Biochemist: The target is the ribosomal silencing factor RsfS from Bacillota: MTREPGSGSRKLALLAAETAADKKAHDVQLLEVGRVSIIADYFLLGTGTSATQVHAICDHLVEQLKKEGHQALRIEGYREGWWVVLDYGGLVIHIFQPEARAFYDLERLWSEAPPVDLRTP

The starting binder is a nanobody, numbered sequentially along its chain: EVQLVESGGGVVQPGGSLRLSCAASGFTFSRSIMYWYRQAAGIERELIASIRSDGKTFYVKSVKGRFTISRDNSENTMYLQMNSLRAEDTGLYYCAKIDEEDIASGYPPTDDDLYWGQGTLVTVSS

The two are predicted to dock like this:
């Protein structure tokens, strides 16, 4: 689906952010990493309060994005549920437990990537 | 070449204490994230604690408050102080590492991304 990094990846990223929030992910943040790197167009960050909630958020994302024609290329970290990555190519989704998010601190490592204002419809 | 050598394992009674060491060489220890994992018989290795290059720590709930991870960057050594040991703490304890720059790639480390030591056995029994 996402041939054009700007429009196609952005639509998917915004859908994923809404989907994560609908499943009660906390501190949902979308970073436009494609401005500073070739590895992806967007990182979506979210937090679940337990491994059970992290799994639930990730399962919901996989299901909803599949309905929209998107299949994850790679899933990492699901077993432990501390930091799960759902890789869709242009969009990479990161769902953490709170302590793992604070420990790895991806926002700091990618501080040069502009955030997307999710309050704007 | 990367080497991680665990030591300090042994037999201890419930309620007792042990201190494990992981001596590291062959990489820039001060720029690495270090981990302790354990493996009980018949189950997969599980993460129990981790420590960033700057000393920030993370513990799984089952050991939080009983175990303390630490590092001495001048000695290239990581430690695990284990207090209030229980029978379920019995297992093979591994140290592991990844370079902090590899986390910046945006992927959680998998078992294949980590360098592993050989393990040191901890047995908690009366």
């Amino acid at each position: 689906m996402t041939r054009e990094p700007g429009s196609g990846s952005r639509k998917l990223a915004l859908l994923a952010a809404e989907t994560a929030a609908d499943k009660k992910a906390h501190d949902v943040q979308l970073l436009e990493v494609g401005r500073v790197s070739i590895i992806a167009d967007y990182f979506l960050l979210g937090t679940g309060t337990s491994a059970t909630q992290v799994h639930a958020i990730c399962d919901h994302l996989v299901e909803q994005l599949k309905k929209e024609g998107h299949q994850a290329l790679r899933i990492e970290g699901y077993r432990e549920g501390w930091w799960v990555v759902l890789d869709y190519g242009g969009l990479v989704i990161h769902i953490f437990q709170p302590e793992a998010r604070a420990f790895y601190d991806l926002e700091r490592l990618w501080s040069e990537a502009p955030p997307v204002d999710l309050r704007t419809p | 070449e990367v080497q991680l050598v665990e030591s300090g394992g042994g037999v201890v009674q419930p309620g007792g204490s042990l201190r494990l060491s992981c001596a590291a060489s062959g990489f820039t220890f001060s720029r690495s994230i270090m981990y302790w994992y354990r493996q009980a018989a018949g189950i997969e290795r599980e993460l129990i604690a981790s420590i960033r290059s700057d000393g920030k720590t993370f513990y799984v709930k089952s050991v939080k408050g009983r175990f303390t991870i630490s590092r001495d960057n001048s000695e290239n050594t990581m430690y695990l102080q284990m207090n209030s040991l229980r029978a379920e703490d019995t297992g093979l304890y591994y140290c592991a590492k990844i370079d902090e720059e590899d986390i910046a790639s945006g992927y959680p480390p998998t078992d294949d991304d980590l360098y592993w030591g050989q393990g040191t056995l901890v047995t908690v029994s009366s």

Where do they meet?

Structural biologist: The structures are models, so every effect on binding is a prediction rather than a measurement. The site is rich in aromatic residues. The binder's CDR1 and CDR2 loops gather around target Phe103, and binder Tyr35 hydrogen-bonds to target Tyr104. CDR3 covers the target's strand residues Trp83 and Val85 and reaches its helical Trp110.

Biochemist: What does Ala104Lys do in CDR3?

Structural biologist: Predicted affinity increases greatly, making this the baseline. Alanine offers a backbone hydrogen bond to target Trp110. Lysine keeps it, lies against target Leu109 and Trp110, and hydrogen-bonds to the Leu109 backbone. Its long hydrocarbon stem and polar tip seem well matched to this patch. Elsewhere, binder Arg52 and Glu100 gain salt bridges to target Asp105 and Arg108, respectively.

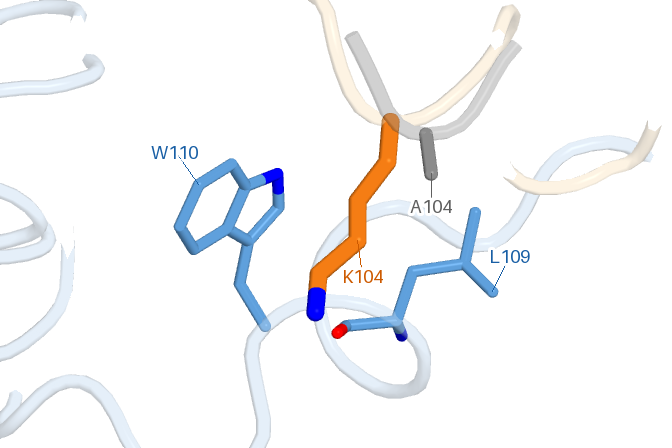
Ala104Lys is shown with the old side chain in gray, the new one in orange, and target Leu109 and Trp110 in blue. Here and below, any dashes link polar atoms that lie close in one sampled model; only those that persist from model to model count as bonds in the text.

Biochemist: And Phe58Tyr + Ser105Arg?

Structural biologist: The pair is favored by the calculation and joins the baseline. In CDR2, tyrosine covers target Trp82, Glu99 and Phe103 just as phenylalanine does. In CDR3, arginine, like serine, only grazes target Ile39 and Phe43. These contacts don't explain the gain, and neither mutation can take the credit alone.

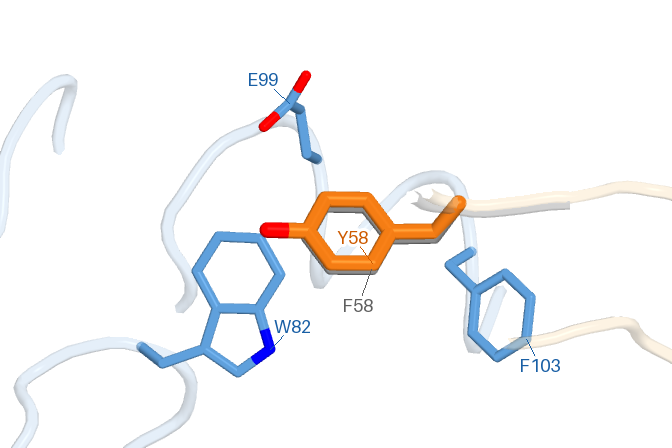
Phe58Tyr is shown beside target Trp82, Glu99 and Phe103.

Biochemist: How does Gly106Met + Tyr107Gln fare?

Structural biologist: It is strongly disfavored by the calculation, so the baseline stands. Methionine reaches from CDR3 to target Ile39, Phe43, Val92 and His94, but glutamine gives up tyrosine's packing on target Arg74, Glu76 and Val85 and its hydrogen bond to Asp87. Binder Lys104 also loses its bond to target Leu109. The loop may need glycine's flexibility, though the two effects can't be separated.

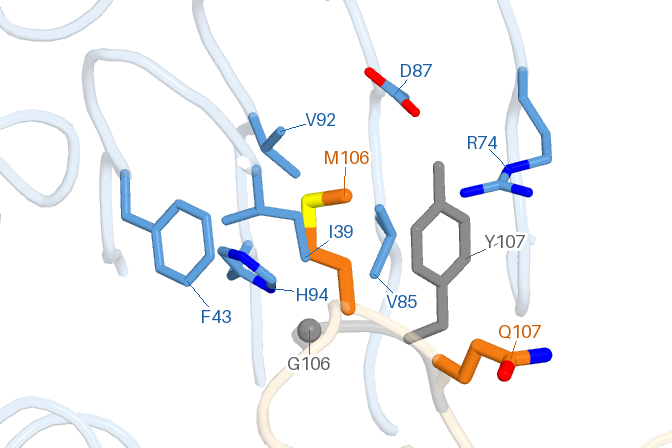
Gly106Met + Tyr107Gln is shown with target Ile39, Phe43, Arg74, Val85, Asp87, Val92 and His94.

Biochemist: What about Arg52Leu + Glu100Ile?

Structural biologist: This design is expected to be a much weaker binder and is dropped. In the baseline, CDR2's Arg52 holds target Phe103 and pairs with Asp105, while CDR3's Glu100 pairs with target Arg108. Hydrophobic replacements cannot make those salt bridges, which may matter, but the mutant can't be placed reliably enough to describe its contacts.

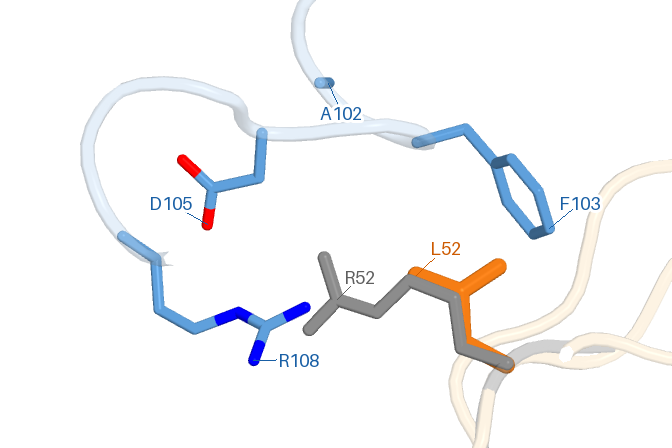
Arg52Leu is overlaid on the earlier design's pose, near target Ala102, Phe103, Asp105 and Arg108.

Biochemist: What happens with Ile103Leu?

Structural biologist: Predicted affinity decreases sharply, so isoleucine stays. From CDR3 it rests against target Trp83, Tyr104 and Leu109. Leucine keeps the aromatic partners but misses Leu109, and neighboring binder Lys104 loses its backbone hydrogen bond to target Trp110. Since these side chains are isomers, the position of the branch probably determines the fit.

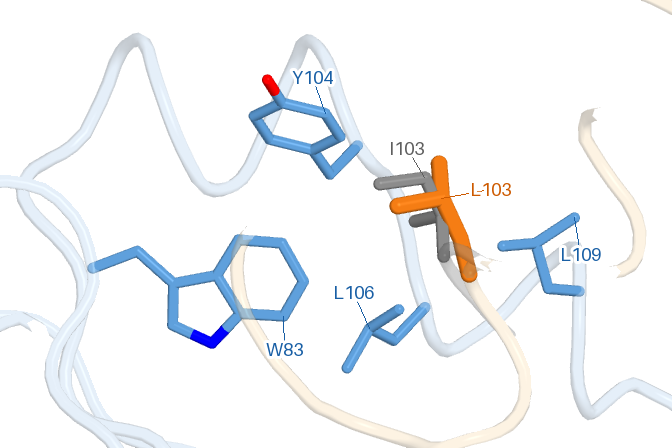
Ile103Leu is shown among target Trp83, Tyr104, Leu106 and Leu109.

Biochemist: And Thr57Val + Pro108Asp?

Structural biologist: Predicted affinity is essentially unchanged, and the baseline is retained. Either residue at CDR2 position 57 merely brushes target Phe103. In CDR3, proline covers target Glu76, Trp83 and Val85, whereas aspartate keeps only the Trp83 packing and brings a negative charge near Glu76. Binder Arg105 settles against target Ile39, perhaps offsetting some of the cost.

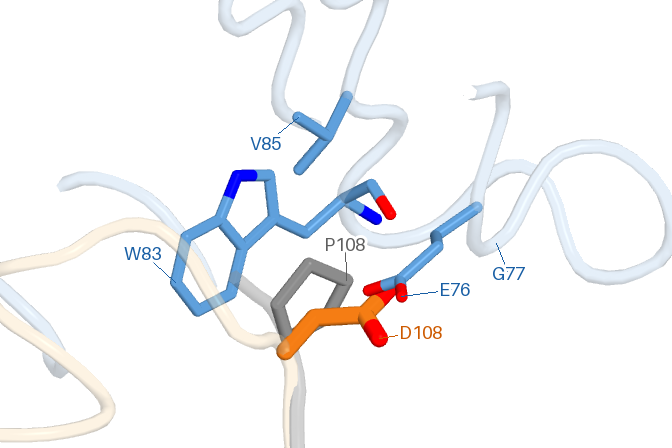
Pro108Asp is shown near target Glu76, Gly77, Trp83 and Val85.

Biochemist: What comes of Tyr58Lys + Lys104Asp?

Structural biologist: It is computed to be highly unfavorable and isn't kept. The mutations remove the ring facing target Trp82 and Phe103 and replace the long side chain on target Leu109 and Trp110 with a short acid. Either could be costly, but the modeled arrangement is too uncertain to reveal the new contacts.

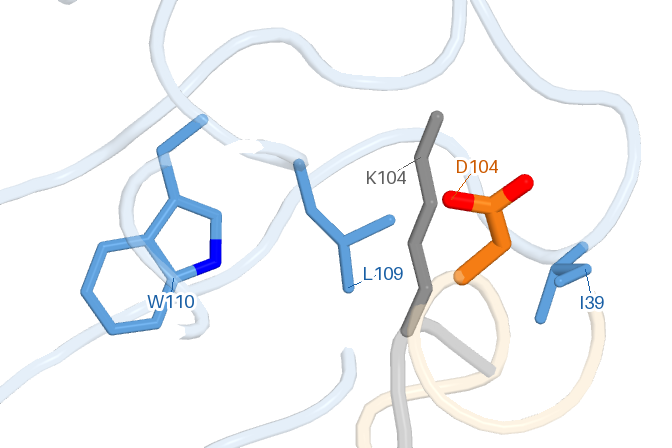
Lys104Asp is shown with target Ile39, Leu109 and Trp110.

Biochemist: How about Thr57Trp + Ile103Met?

Structural biologist: Predicted affinity decreases, leaving the baseline in place. Even tryptophan at binder position 57 hardly reaches target Phe103. Methionine, like leucine before it, retains target Trp83 and Tyr104 but misses Leu109, and binder Lys104 loses its hydrogen bond to that residue. This fits a preference for isoleucine's shape, although the tryptophan may contribute.

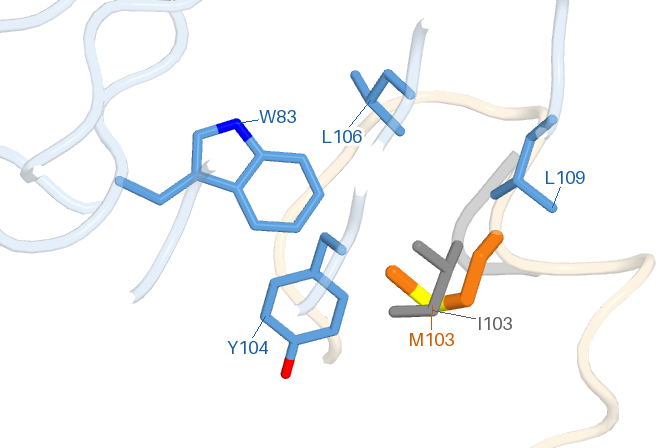
Ile103Met is shown among target Trp83, Tyr104, Leu106 and Leu109.

Biochemist: What does Ile51Phe do in CDR2?

Structural biologist: It is disfavored by the calculation and set aside. Both residues make only glancing contact with target Phe103, so the interface offers no explanation. The larger ring might disturb the nanobody's own packing.

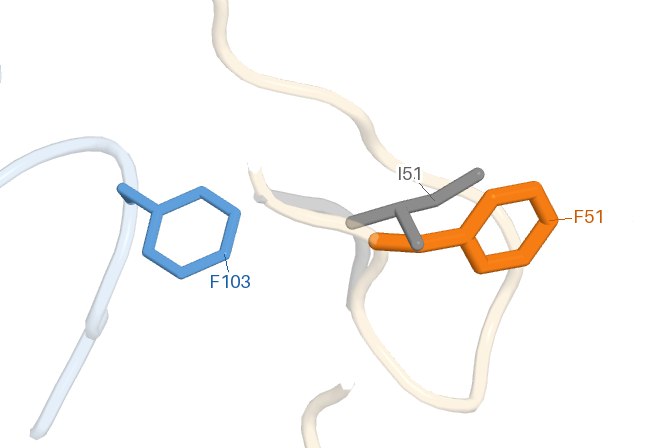
Ile51Phe is shown with target Phe103.

Biochemist: And Pro108Phe?

Structural biologist: A weaker binder is expected, so proline remains. Phenylalanine meets the same target residues, Glu76, Trp83 and Val85, yet binder Lys104 loses its hydrogen bonds to target Leu109 and Trp110. Because the aspartate design is tolerated, added bulk shifting CDR3 seems a likelier cause than the loss of proline itself.

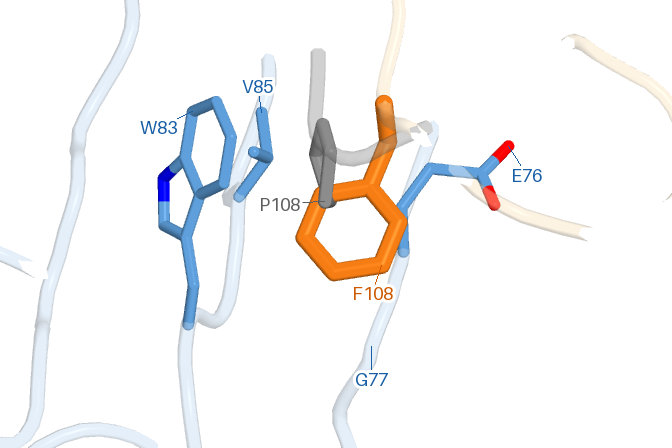
Pro108Phe is shown beside target Glu76, Gly77, Trp83 and Val85.

Biochemist: What is the effect of Arg52Gly?

Structural biologist: It is computed to be unfavorable, and arginine stays. Glycine forfeits the packing on target Phe103, the hydrogen bond to its backbone and the salt bridge to target Asp105. Binder Tyr35 also loses its bond to target Tyr104, and binder Lys56 its packing on target Ala102 and Phe103. Arginine therefore appears to help seat its neighbors too.

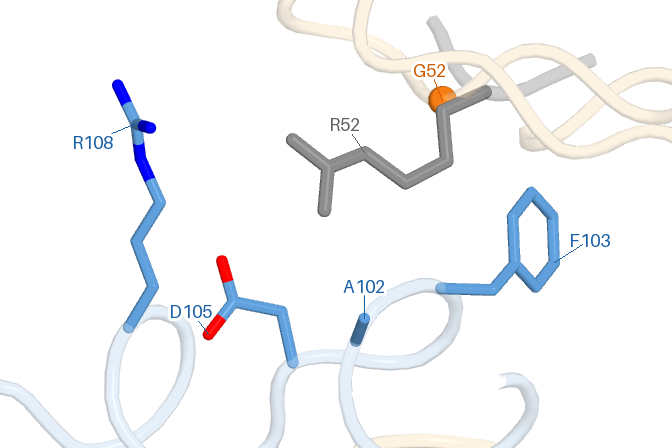
Arg52Gly is shown near target Ala102, Phe103, Asp105 and Arg108.

Biochemist: How does Arg105Tyr compare?

Structural biologist: Predicted affinity decreases, and the mutation is discarded. Arginine only skims target Ile39 and Phe43, while tyrosine lies against target Ile39 and Trp110. The contacts don't account for the decline, a reminder that extra packing need not improve a design.

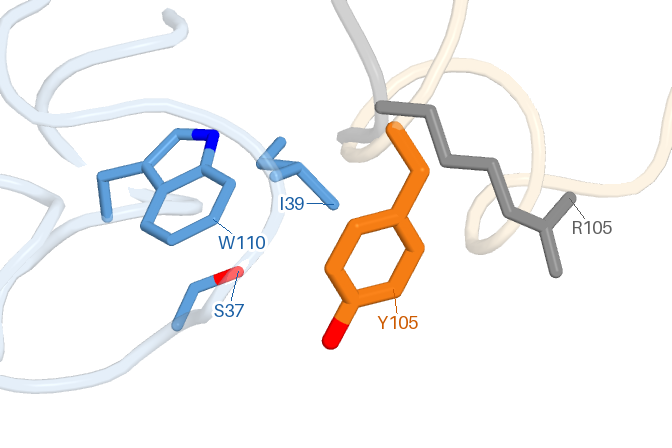
Arg105Tyr is shown with target Ser37, Ile39 and Trp110.

Biochemist: What about Tyr107Arg?

Structural biologist: This design is expected to be a stronger binder and becomes the baseline. The local contacts don't explain why: tyrosine's packing and its hydrogen bond to target Asp87 disappear, and arginine sits near the similarly charged target Arg74. Elsewhere, binder Glu44 forms a salt bridge with target Arg79 and binder Arg105 meets target Ile39, while binder Arg52 loses its salt bridge. A broader adjustment of the interface may be responsible.

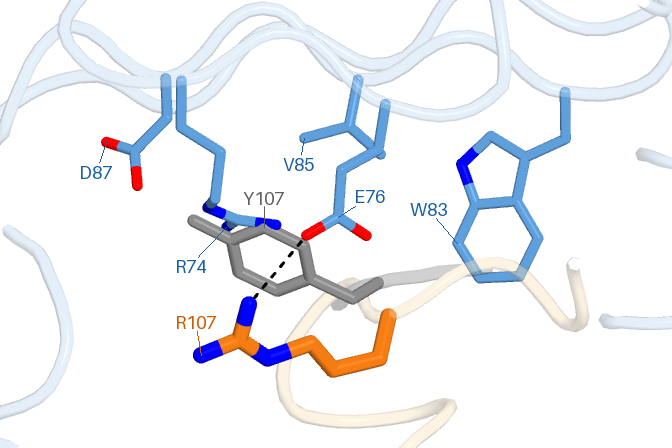
Tyr107Arg is shown with target Arg74, Glu76, Trp83, Val85 and Asp87.

Biochemist: And Arg105Met?

Structural biologist: The calculation has no clear preference, so arginine is kept. Both side chains rest on target Ile39, suggesting that a long, flexible chain serves here with or without a charge.

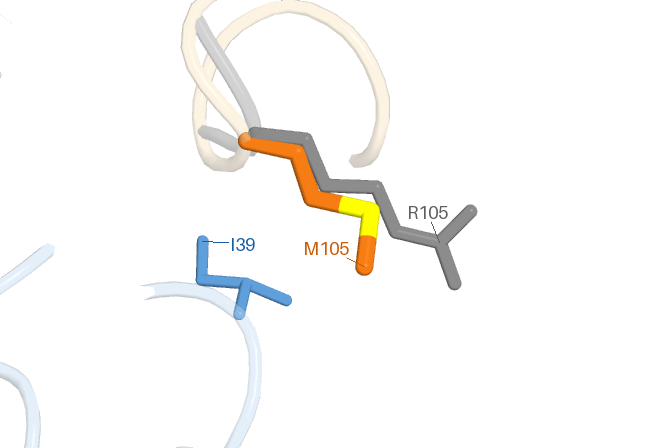
Arg105Met is shown beside target Ile39.

Biochemist: What does Thr110Ser + Asp113Lys do in CDR3?

Structural biologist: Predicted affinity stays about level, and the baseline holds. Serine loses threonine's faint contact with target Gly77. Lysine turns a like-charge encounter with target Glu76 into a salt bridge. That looks helpful, but the cost of shedding water, or the accompanying mutation, may cancel the benefit.

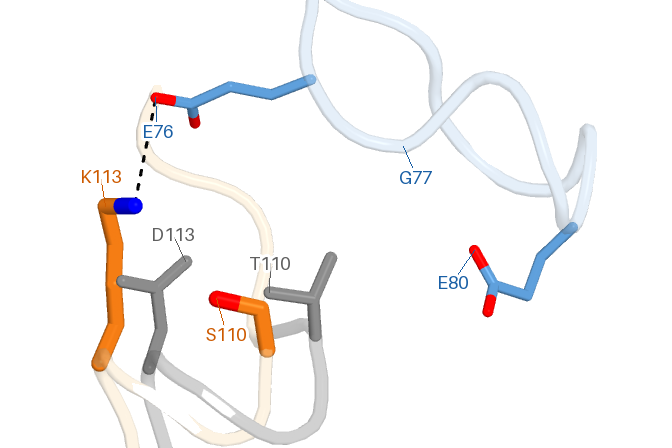
Thr110Ser + Asp113Lys is shown near target Glu76, Gly77 and Glu80.

Biochemist: How does Asp54Ser fare?

Structural biologist: It is heavily disfavored by the calculation, so aspartate stays. This CDR2 residue forms a salt bridge with target Arg108, whereas serine finds no lasting partner. Binder Glu44 also loses target Arg79, and binder Glu100 loses target Leu109. The acid may be especially useful because it offsets the positive charges of target Arg108 and nearby binder Arg52.

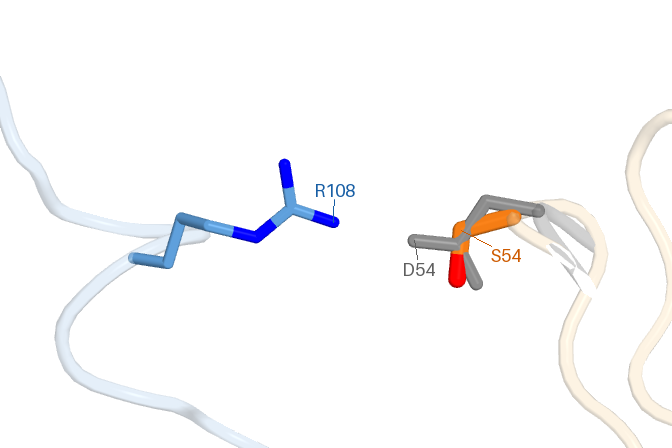
Asp54Ser is shown with target Arg108.

Biochemist: Which design is best overall?

Structural biologist: Phe58Tyr + Ala104Lys + Ser105Arg + Tyr107Arg, which has a confidently modeled interface and is expected to be a far stronger binder than the start. Its sequence is: EVQLVESGGGVVQPGGSLRLSCAASGFTFSRSIMYWYRQAAGIERELIASIRSDGKTYYVKSVKGRFTISRDNSENTMYLQMNSLRAEDTGLYYCAKIDEEDIKRGRPPTDDDLYWGQGTLVTVSS

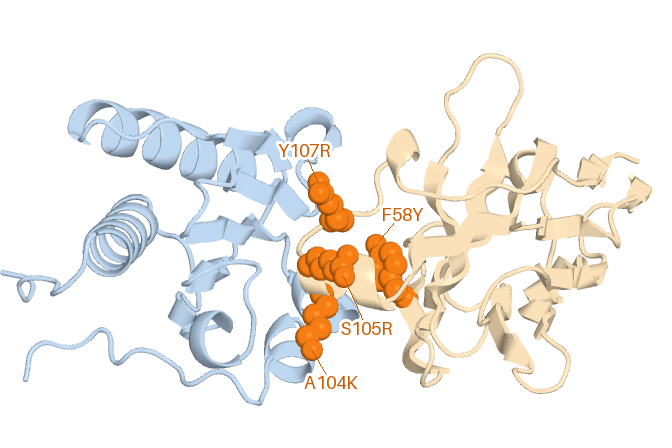
The whole final complex is shown with the target in pale blue, the binder in pale orange, and side chains that differ from the start as orange spheres.

Biochemist: So what does this target want from a binder?

Structural biologist: In CDR3, the predictions favor isoleucine at 103 against target Trp83 and Tyr104, and lysine at 104 along target Leu109 and Trp110. In CDR2, they favor arginine at 52 on target Phe103 and aspartate at 54 opposite target Arg108. An aromatic ring at binder position 58 and glycine at 106 also look useful, though that evidence comes from paired mutations. Arginine is preferred to tyrosine at 107, and 105 accepts flexible arginine or methionine.

The predictions argue against reshaping binder Ile103, stripping back Arg52 or Asp54, and placing bulky rings at 51, 105 or 108. They favor preserving the fit around target Phe103, Arg108, Leu109 and Trp110 over simply adding contacts.